Student: What is the target, and where does the binder sit?

Tutor: The target is an N-acetyltransferase from Anaerosacchariphilus polymeriproducens. A helical minibinder of 63 residues lies across its strands and neighboring loops. All structures and outcomes here are computed predictions, unconfirmed by experiment.

Student: The target sequence is: MIETERLLLHPLTGHQFWFLIRKTDRVVVGSADFKDIPNAAQEVEIGYGLGKKFEHNGYMTEVVQAMCDWAIEQENVLHIIAETETDGFASQRILQRCGFVEEKCGDTIWWRK

The starting binder is: MAKVSKETVEEFVRLVKKYQSKGGRSFDEVMEYVAKQSPELKEFIEEMLKEKVEKFIDVVKKL

Modelled complex:
Amino acid sequence: MIETERLLLHPLTGHQFWFLIRKTDRVVVGSADFKDIPNAAQEVEIGYGLGKKFEHNGYMTEVVQAMCDWAIEQENVLHIIAETETDGFASQRILQRCGFVEEKCGDTIWWRK
Amino acid sequence: MAKVSKETVEEFVRLVKKYQSKGGRSFDEVMEYVAKQSPELKEFIEEMLKEKVEKFIDVVKKL
């Protein structure tokens, strides 16, 4: 179980997948995951999504930061990577706030922390 | 939610990981897509969004 200021990240054990649960009313506000085990470069790809009515509250920044802090303590994980659409500015801004830097830009943008 | 199978949970996770890629989709959009893939996935999502987290999580843990 990962805990943030306002959220509980409840794992679906064995799946590298978390339900994002708001502490105050115990509703599912979204999900987060790692796509696969670490690759040969010791990277894991993060995925996340938030319900539209929960957007613009800083929740996703809380989630991404907490998931990154958790992941770097795991075996064989040195970096976290993420992919965003080139016009996905909200997600890009969240990643920048969490210390990701743009690594590649093509049809999509890849980020690394 | 007595009939949630391990197969349904595995497929839910697989589809969410795939479709939620690139960070450009809201959770609502991903759930809508996943729910269309089977009646079992639709029911799973409806229970997840309908009930308080404890009851839903208790059921899923037993799988």

That is our working design until a step ranks higher. What does F27L+V53E do?

Tutor: Binder F27 rests against target V28, G30, S31 and L50, and binder V53 against I21 and R26. The pair is predicted to weaken binding greatly. L27 loses V28 and S31, while E53 trades I21 for V27. Poorer nonpolar packing at either site could be responsible.

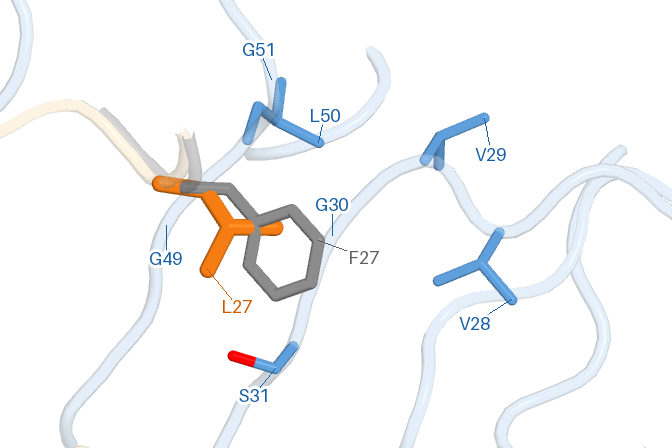
F27L near target V28, G30, S31 and L50, with the old side chain gray, the new one orange and target residues blue. Dashes in these pictures mark polar contacts in a single prediction; the text goes by what most predictions agree on, which may be fewer bonds.

Student: What about D28E+E29V?

Tutor: Binder D28 touches target G51 and hydrogen-bonds to the backbone of K52, which E29 grazes. This step ranks lower. E28 keeps those contacts, V29 has none, and binder K22 exchanges a backbone bond with target E85 for a salt bridge. The cause is unclear.

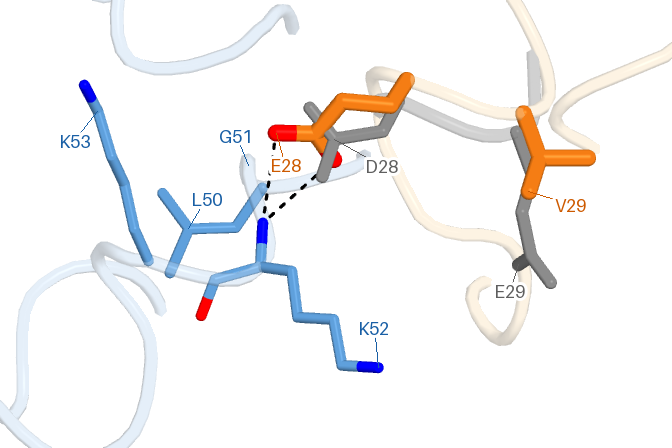
D28E+E29V beside target G51 and K52.

Student: And K17Q+F27I?

Tutor: Binder K17 hydrogen-bonds to the backbones of target H15 and F34 and lies against D33 and K35; F27 covers the patch around target G30. The modelled interface deteriorates sharply. The binder cannot be placed reliably, so there are no new contacts to interpret.

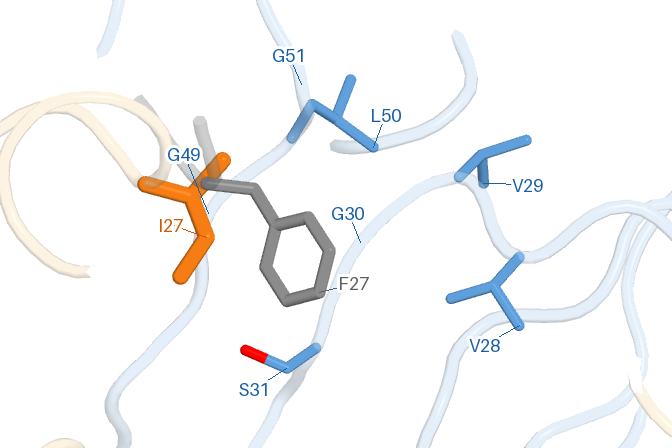
F27I near target V28, G30 and L50.

Student: How does E29Q+I57L fare?

Tutor: Binder E29 skims target K52, and I57 sits against target H10 and F19. The ranking is essentially unchanged, so neither is kept. Q29 has no lasting contact and L57 retains both partners, which suggests a tolerated exchange of similar nonpolar side chains.

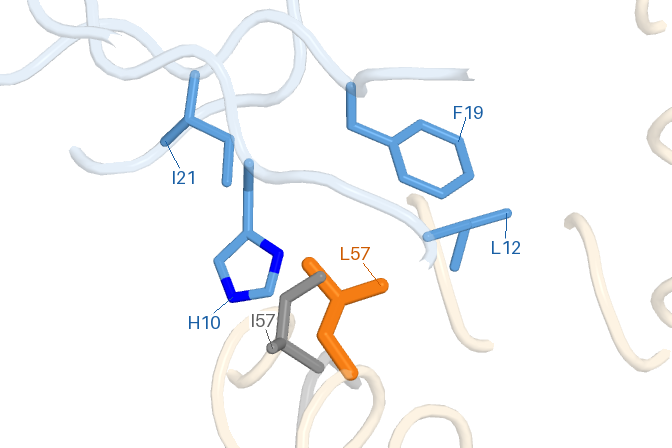
I57L beside target H10 and F19.

Student: What if the step is I57L+K61D?

Tutor: Binder I57 again starts on target H10 and F19, while K61 hardly reaches H10. This is predicted to stabilize the complex, and both substitutions join the working design. L57 now meets H10 and I21, and D61 hydrogen-bonds to H10. Since the previous pair was neutral, the carboxylate's bond to histidine is the likelier contributor.

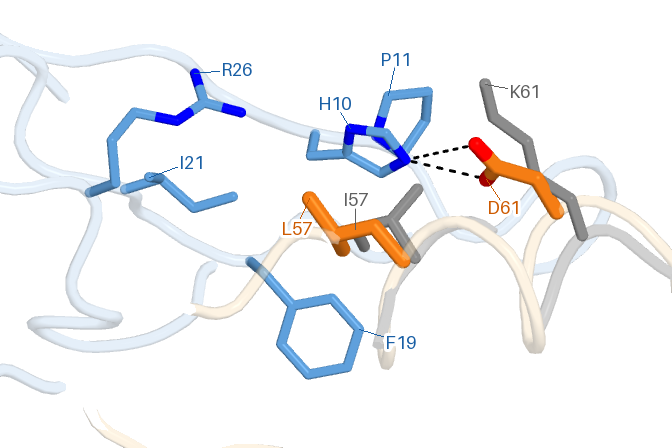
I57L+K61D near target H10, F19 and I21.

Student: What happens with F12T+S21Y?

Tutor: Binder F12 lies against target F17 and F19, and S21 brushes target K35 and E83. The result is a predicted loss. Neither replacement holds a contact, and threonine is probably too small to stand in for a ring among aromatic neighbors.

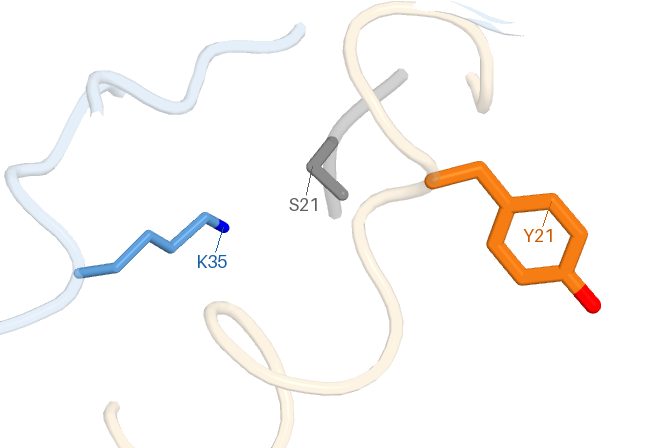
S21Y beside target K35.

Student: And F56L+D61E?

Tutor: Binder F56 touches target F19, and D61 bonds to target H10. The step ranks about level and is not kept. L56 leaves F19, but binder L57 moves onto it, and E61 bonds to target T13 instead. These exchanges may offset each other.

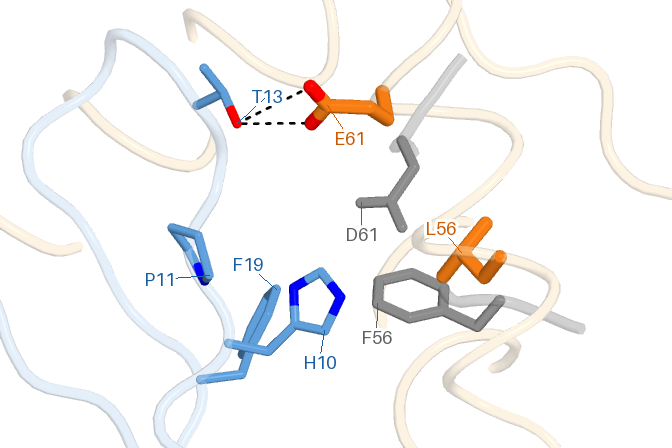
F56L+D61E near target H10, T13 and F19.

Student: What does F12S+K17R do?

Tutor: Binder F12 covers target F17 and F19, while K17 bonds to the target backbone at H15 and F34. This is predicted to destabilize the complex severely. R17 gains a salt bridge to target D33 but loses the H15 bond, and S12 loses the aromatic packing. The added charge pair apparently cannot compensate.

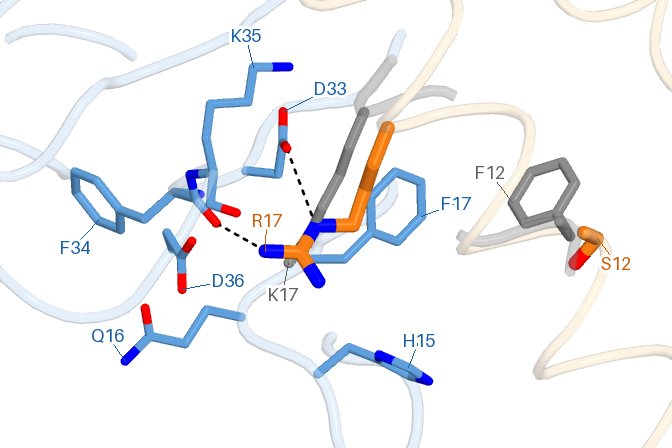
F12S+K17R near target H15, F17, D33 and F34.

Student: How about F27H+E54W?

Tutor: Binder F27 spans target V28, G30, S31 and L50, and E54 forms a salt bridge with target R26. The design ranks lower. H27 hydrogen-bonds to S31 but leaves V28, and W54 gives up the bridge. Either the more polar ring or the missing charge may be costly.

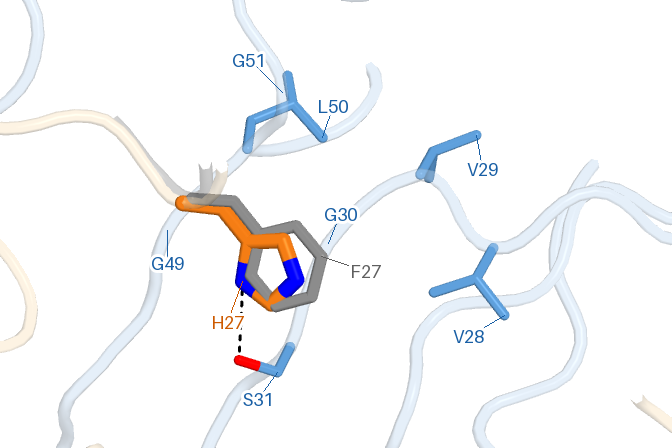
F27H beside target G30, S31, G49 and L50.

Student: What comes of G23N+E54D?

Tutor: Binder G23, in a loop, only grazes target E83 and S91, while E54 pairs with target R26. The modelled interface improves, and both substitutions are carried forward. N23 hydrogen-bonds to the backbones of target Y48 and E83, and its own backbone bonds to S91. D54 keeps the salt bridge. The new amide plausibly anchors the loop, though its effect is not isolated.

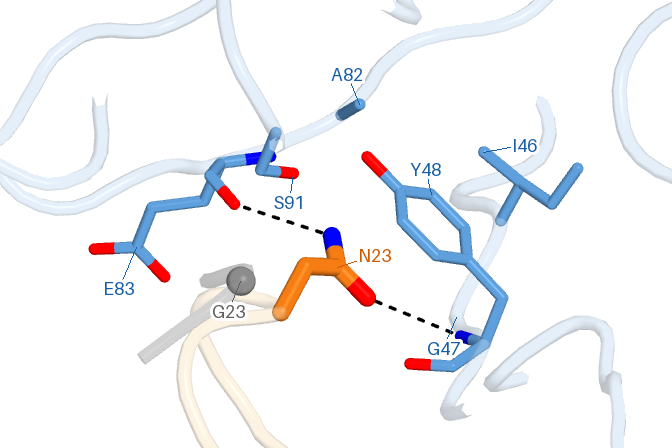
G23N among target Y48, E83 and S91.

Student: And Q37H+M48Y?

Tutor: Binder Q37 has no regular partner, while M48 lies on target F19 and V28. Binding is predicted to weaken. H37 stays free and the tyrosine keeps both partners, but binder F44 loses F19 and binder D28 loses target G51. The rigid ring may displace nearby packing.

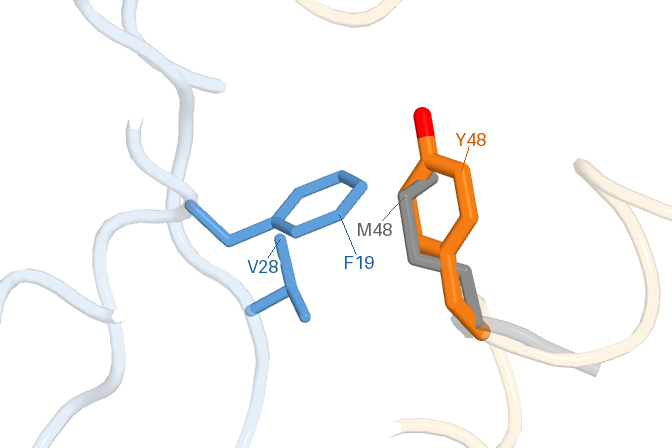
M48Y beside target F19 and V28.

Student: What about V16S+K17N?

Tutor: Binder V16 touches target F17, and K17 reaches the backbones of target H15 and F34. This is a predicted loss. Both replacements merely brush the target. Serine probably offers too little nonpolar surface, and asparagine too little reach.

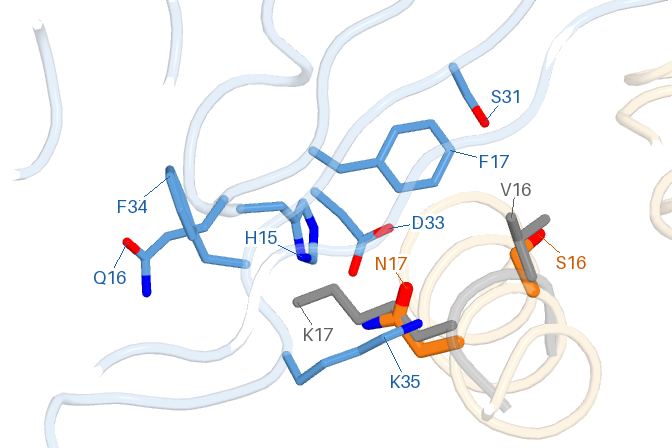
V16S+K17N near target H15, F17, D33 and K35.

Student: How does Q20R+V60I compare?

Tutor: Binder Q20 rests on target Y48, and V60 on target L12. Predicted binding is about the same, so the working design stands. R20 bonds to target S31 and pairs with D33, while I60 adds target F19. Arginine also approaches the positive target K35, and that repulsion may cancel any benefit.

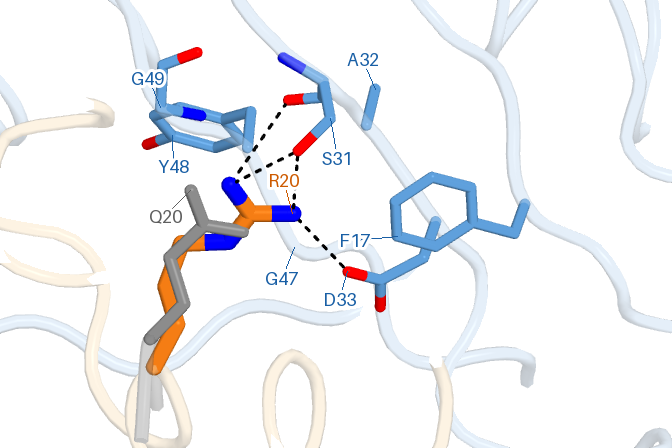
Q20R near target S31, D33 and Y48.

Student: What does S5T+K52P do?

Tutor: Binder S5 and K52 sit in loops, neither in sustained contact with the target. The pair is predicted to strengthen binding and enters the working design. T5 remains free, P52 skims target D25 and R26, and binder E51 now meets target V27. Proline may stiffen the loop before helix 4, but the direct contacts explain little.

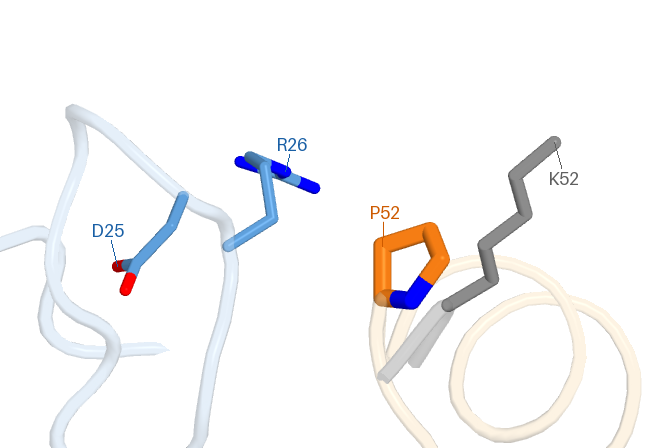
Binder K52P beside target D25 and R26.

Student: And Q20W+L57Y?

Tutor: Binder Q20 now hydrogen-bonds to target S31 and the Y48 backbone, and L57 touches target H10 and I21. This ranks far lower. W20 loses the S31 bond, and although Y57 adds target F19, binder V53 and V60 lose target V28 and L12, respectively. The larger rings may disturb the overall fit.

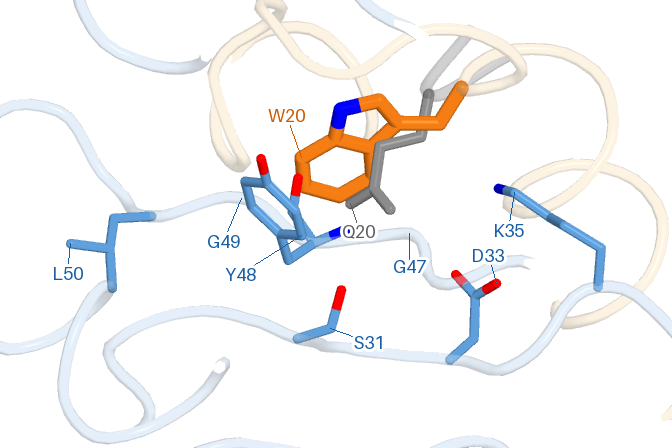
Q20W near target S31, K35 and Y48.

Student: What happens with Q20I+M48E?

Tutor: Binder Q20 bonds to target S31 and Y48, and M48 leans on target F19. The predicted loss is large. I20 touches target Y48 and G49 without those bonds, and E48 disengages. The chemistry seems mismatched at both sites, with hydrocarbon facing polar partners and a charge facing a nonpolar patch.

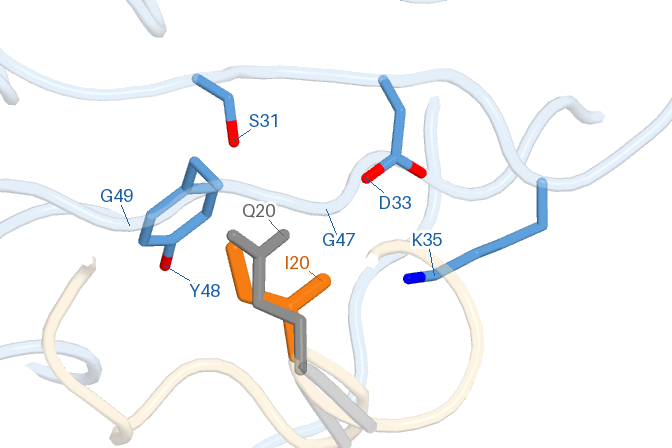
Q20I near target S31, Y48 and G49.

Student: How about N23I+V60W?

Tutor: Binder N23 bonds to target Y48, E83 and S91, while V60 meets target L12. The modelled interface deteriorates greatly. I23 still touches Y48 and bonds to E83 through its backbone, but its side chain cannot hydrogen-bond. W60 scarcely meets L12. Both the missing amide and the extra bulk could matter.

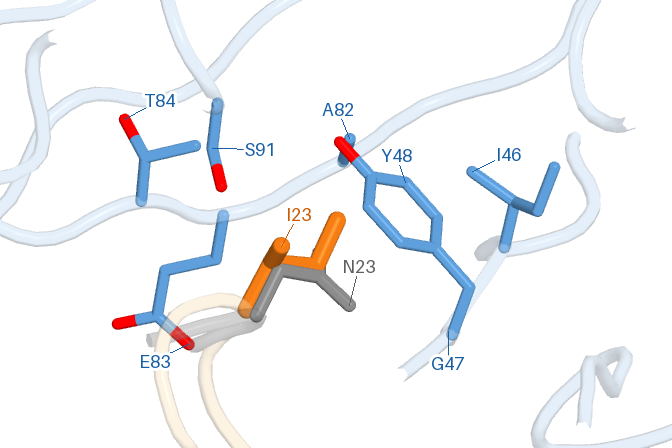
N23I among target Y48, E83 and S91.

Student: What does M48W+D61N do?

Tutor: Binder M48 contacts target F19, and D61 bonds to target H10. The step is predicted to destabilize the complex. W48 covers F19 and V28, but N61 loses the H10 bond and binder L57 leaves target I21. Removing the carboxylate or crowding the patch may outweigh the added packing.

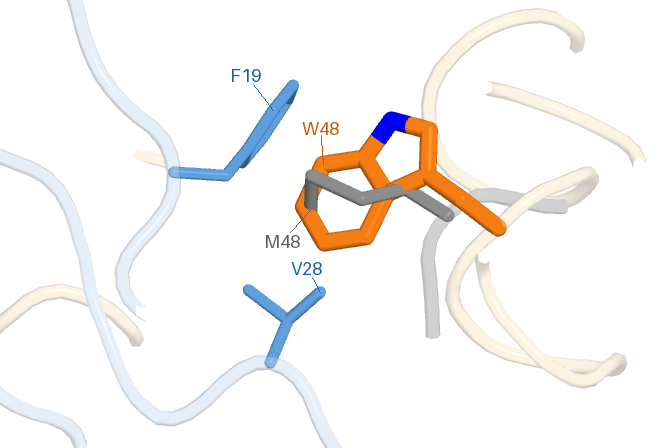
M48W beside target F19 and V28.

Student: And E51M+F56V?

Tutor: Binder E51 lies against target V27, and F56 against target F19. This ranks much lower, and neither replacement holds a contact. F56L also gave up F19 in a neutral step, so that loss alone seems insufficient. Valine's poorer fit in a helix, or the change at binder position 51, may contribute.

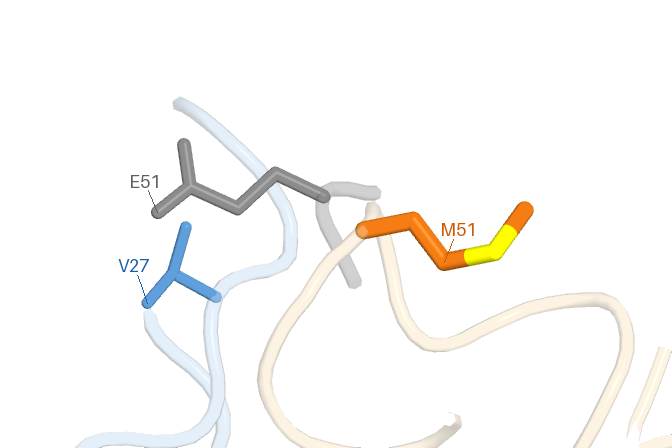
E51M beside target V27.

Student: Which design ranks highest overall?

Tutor: The one carrying S5T+G23N+K52P+E54D+I57L+K61D. It ranks far higher than the start, with a confidently predicted interface.

Its sequence is: MAKVTKETVEEFVRLVKKYQSKNGRSFDEVMEYVAKQSPELKEFIEEMLKEPVDKFLDVVDKL

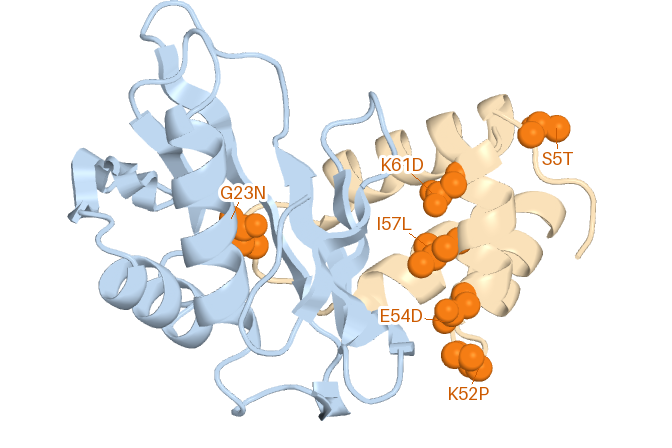
The final complex, with the target pale blue, the binder pale orange and side chains that differ from the start as orange spheres.

Student: What does this target want from a binder?

Tutor: The substitutions come in pairs, so individual preferences are inferences. The predictions favor nonpolar cover for target L12, F17, F19, I21 and V28. On the binder, that means phenylalanine at 12 and 27, flexible methionine at 48, modest aliphatic side chains at 16, 53, 57 and 60, and phenylalanine or perhaps leucine at 56.

Around that core, they favor polar groups with the right reach: binder K17 and N23 for the target backbone, glutamine or arginine at 20 for target S31, and acids at 54 and 61 near target R26 and H10. Binder T5, E51 and P52 are worth keeping, though the reasons are less clear.

They disfavor shrinking the binder's aromatic anchors, replacing K17, putting charges at 48 or 53, removing the polar groups at 20 or 23, and introducing large rings at 20, 48, 57 or 60.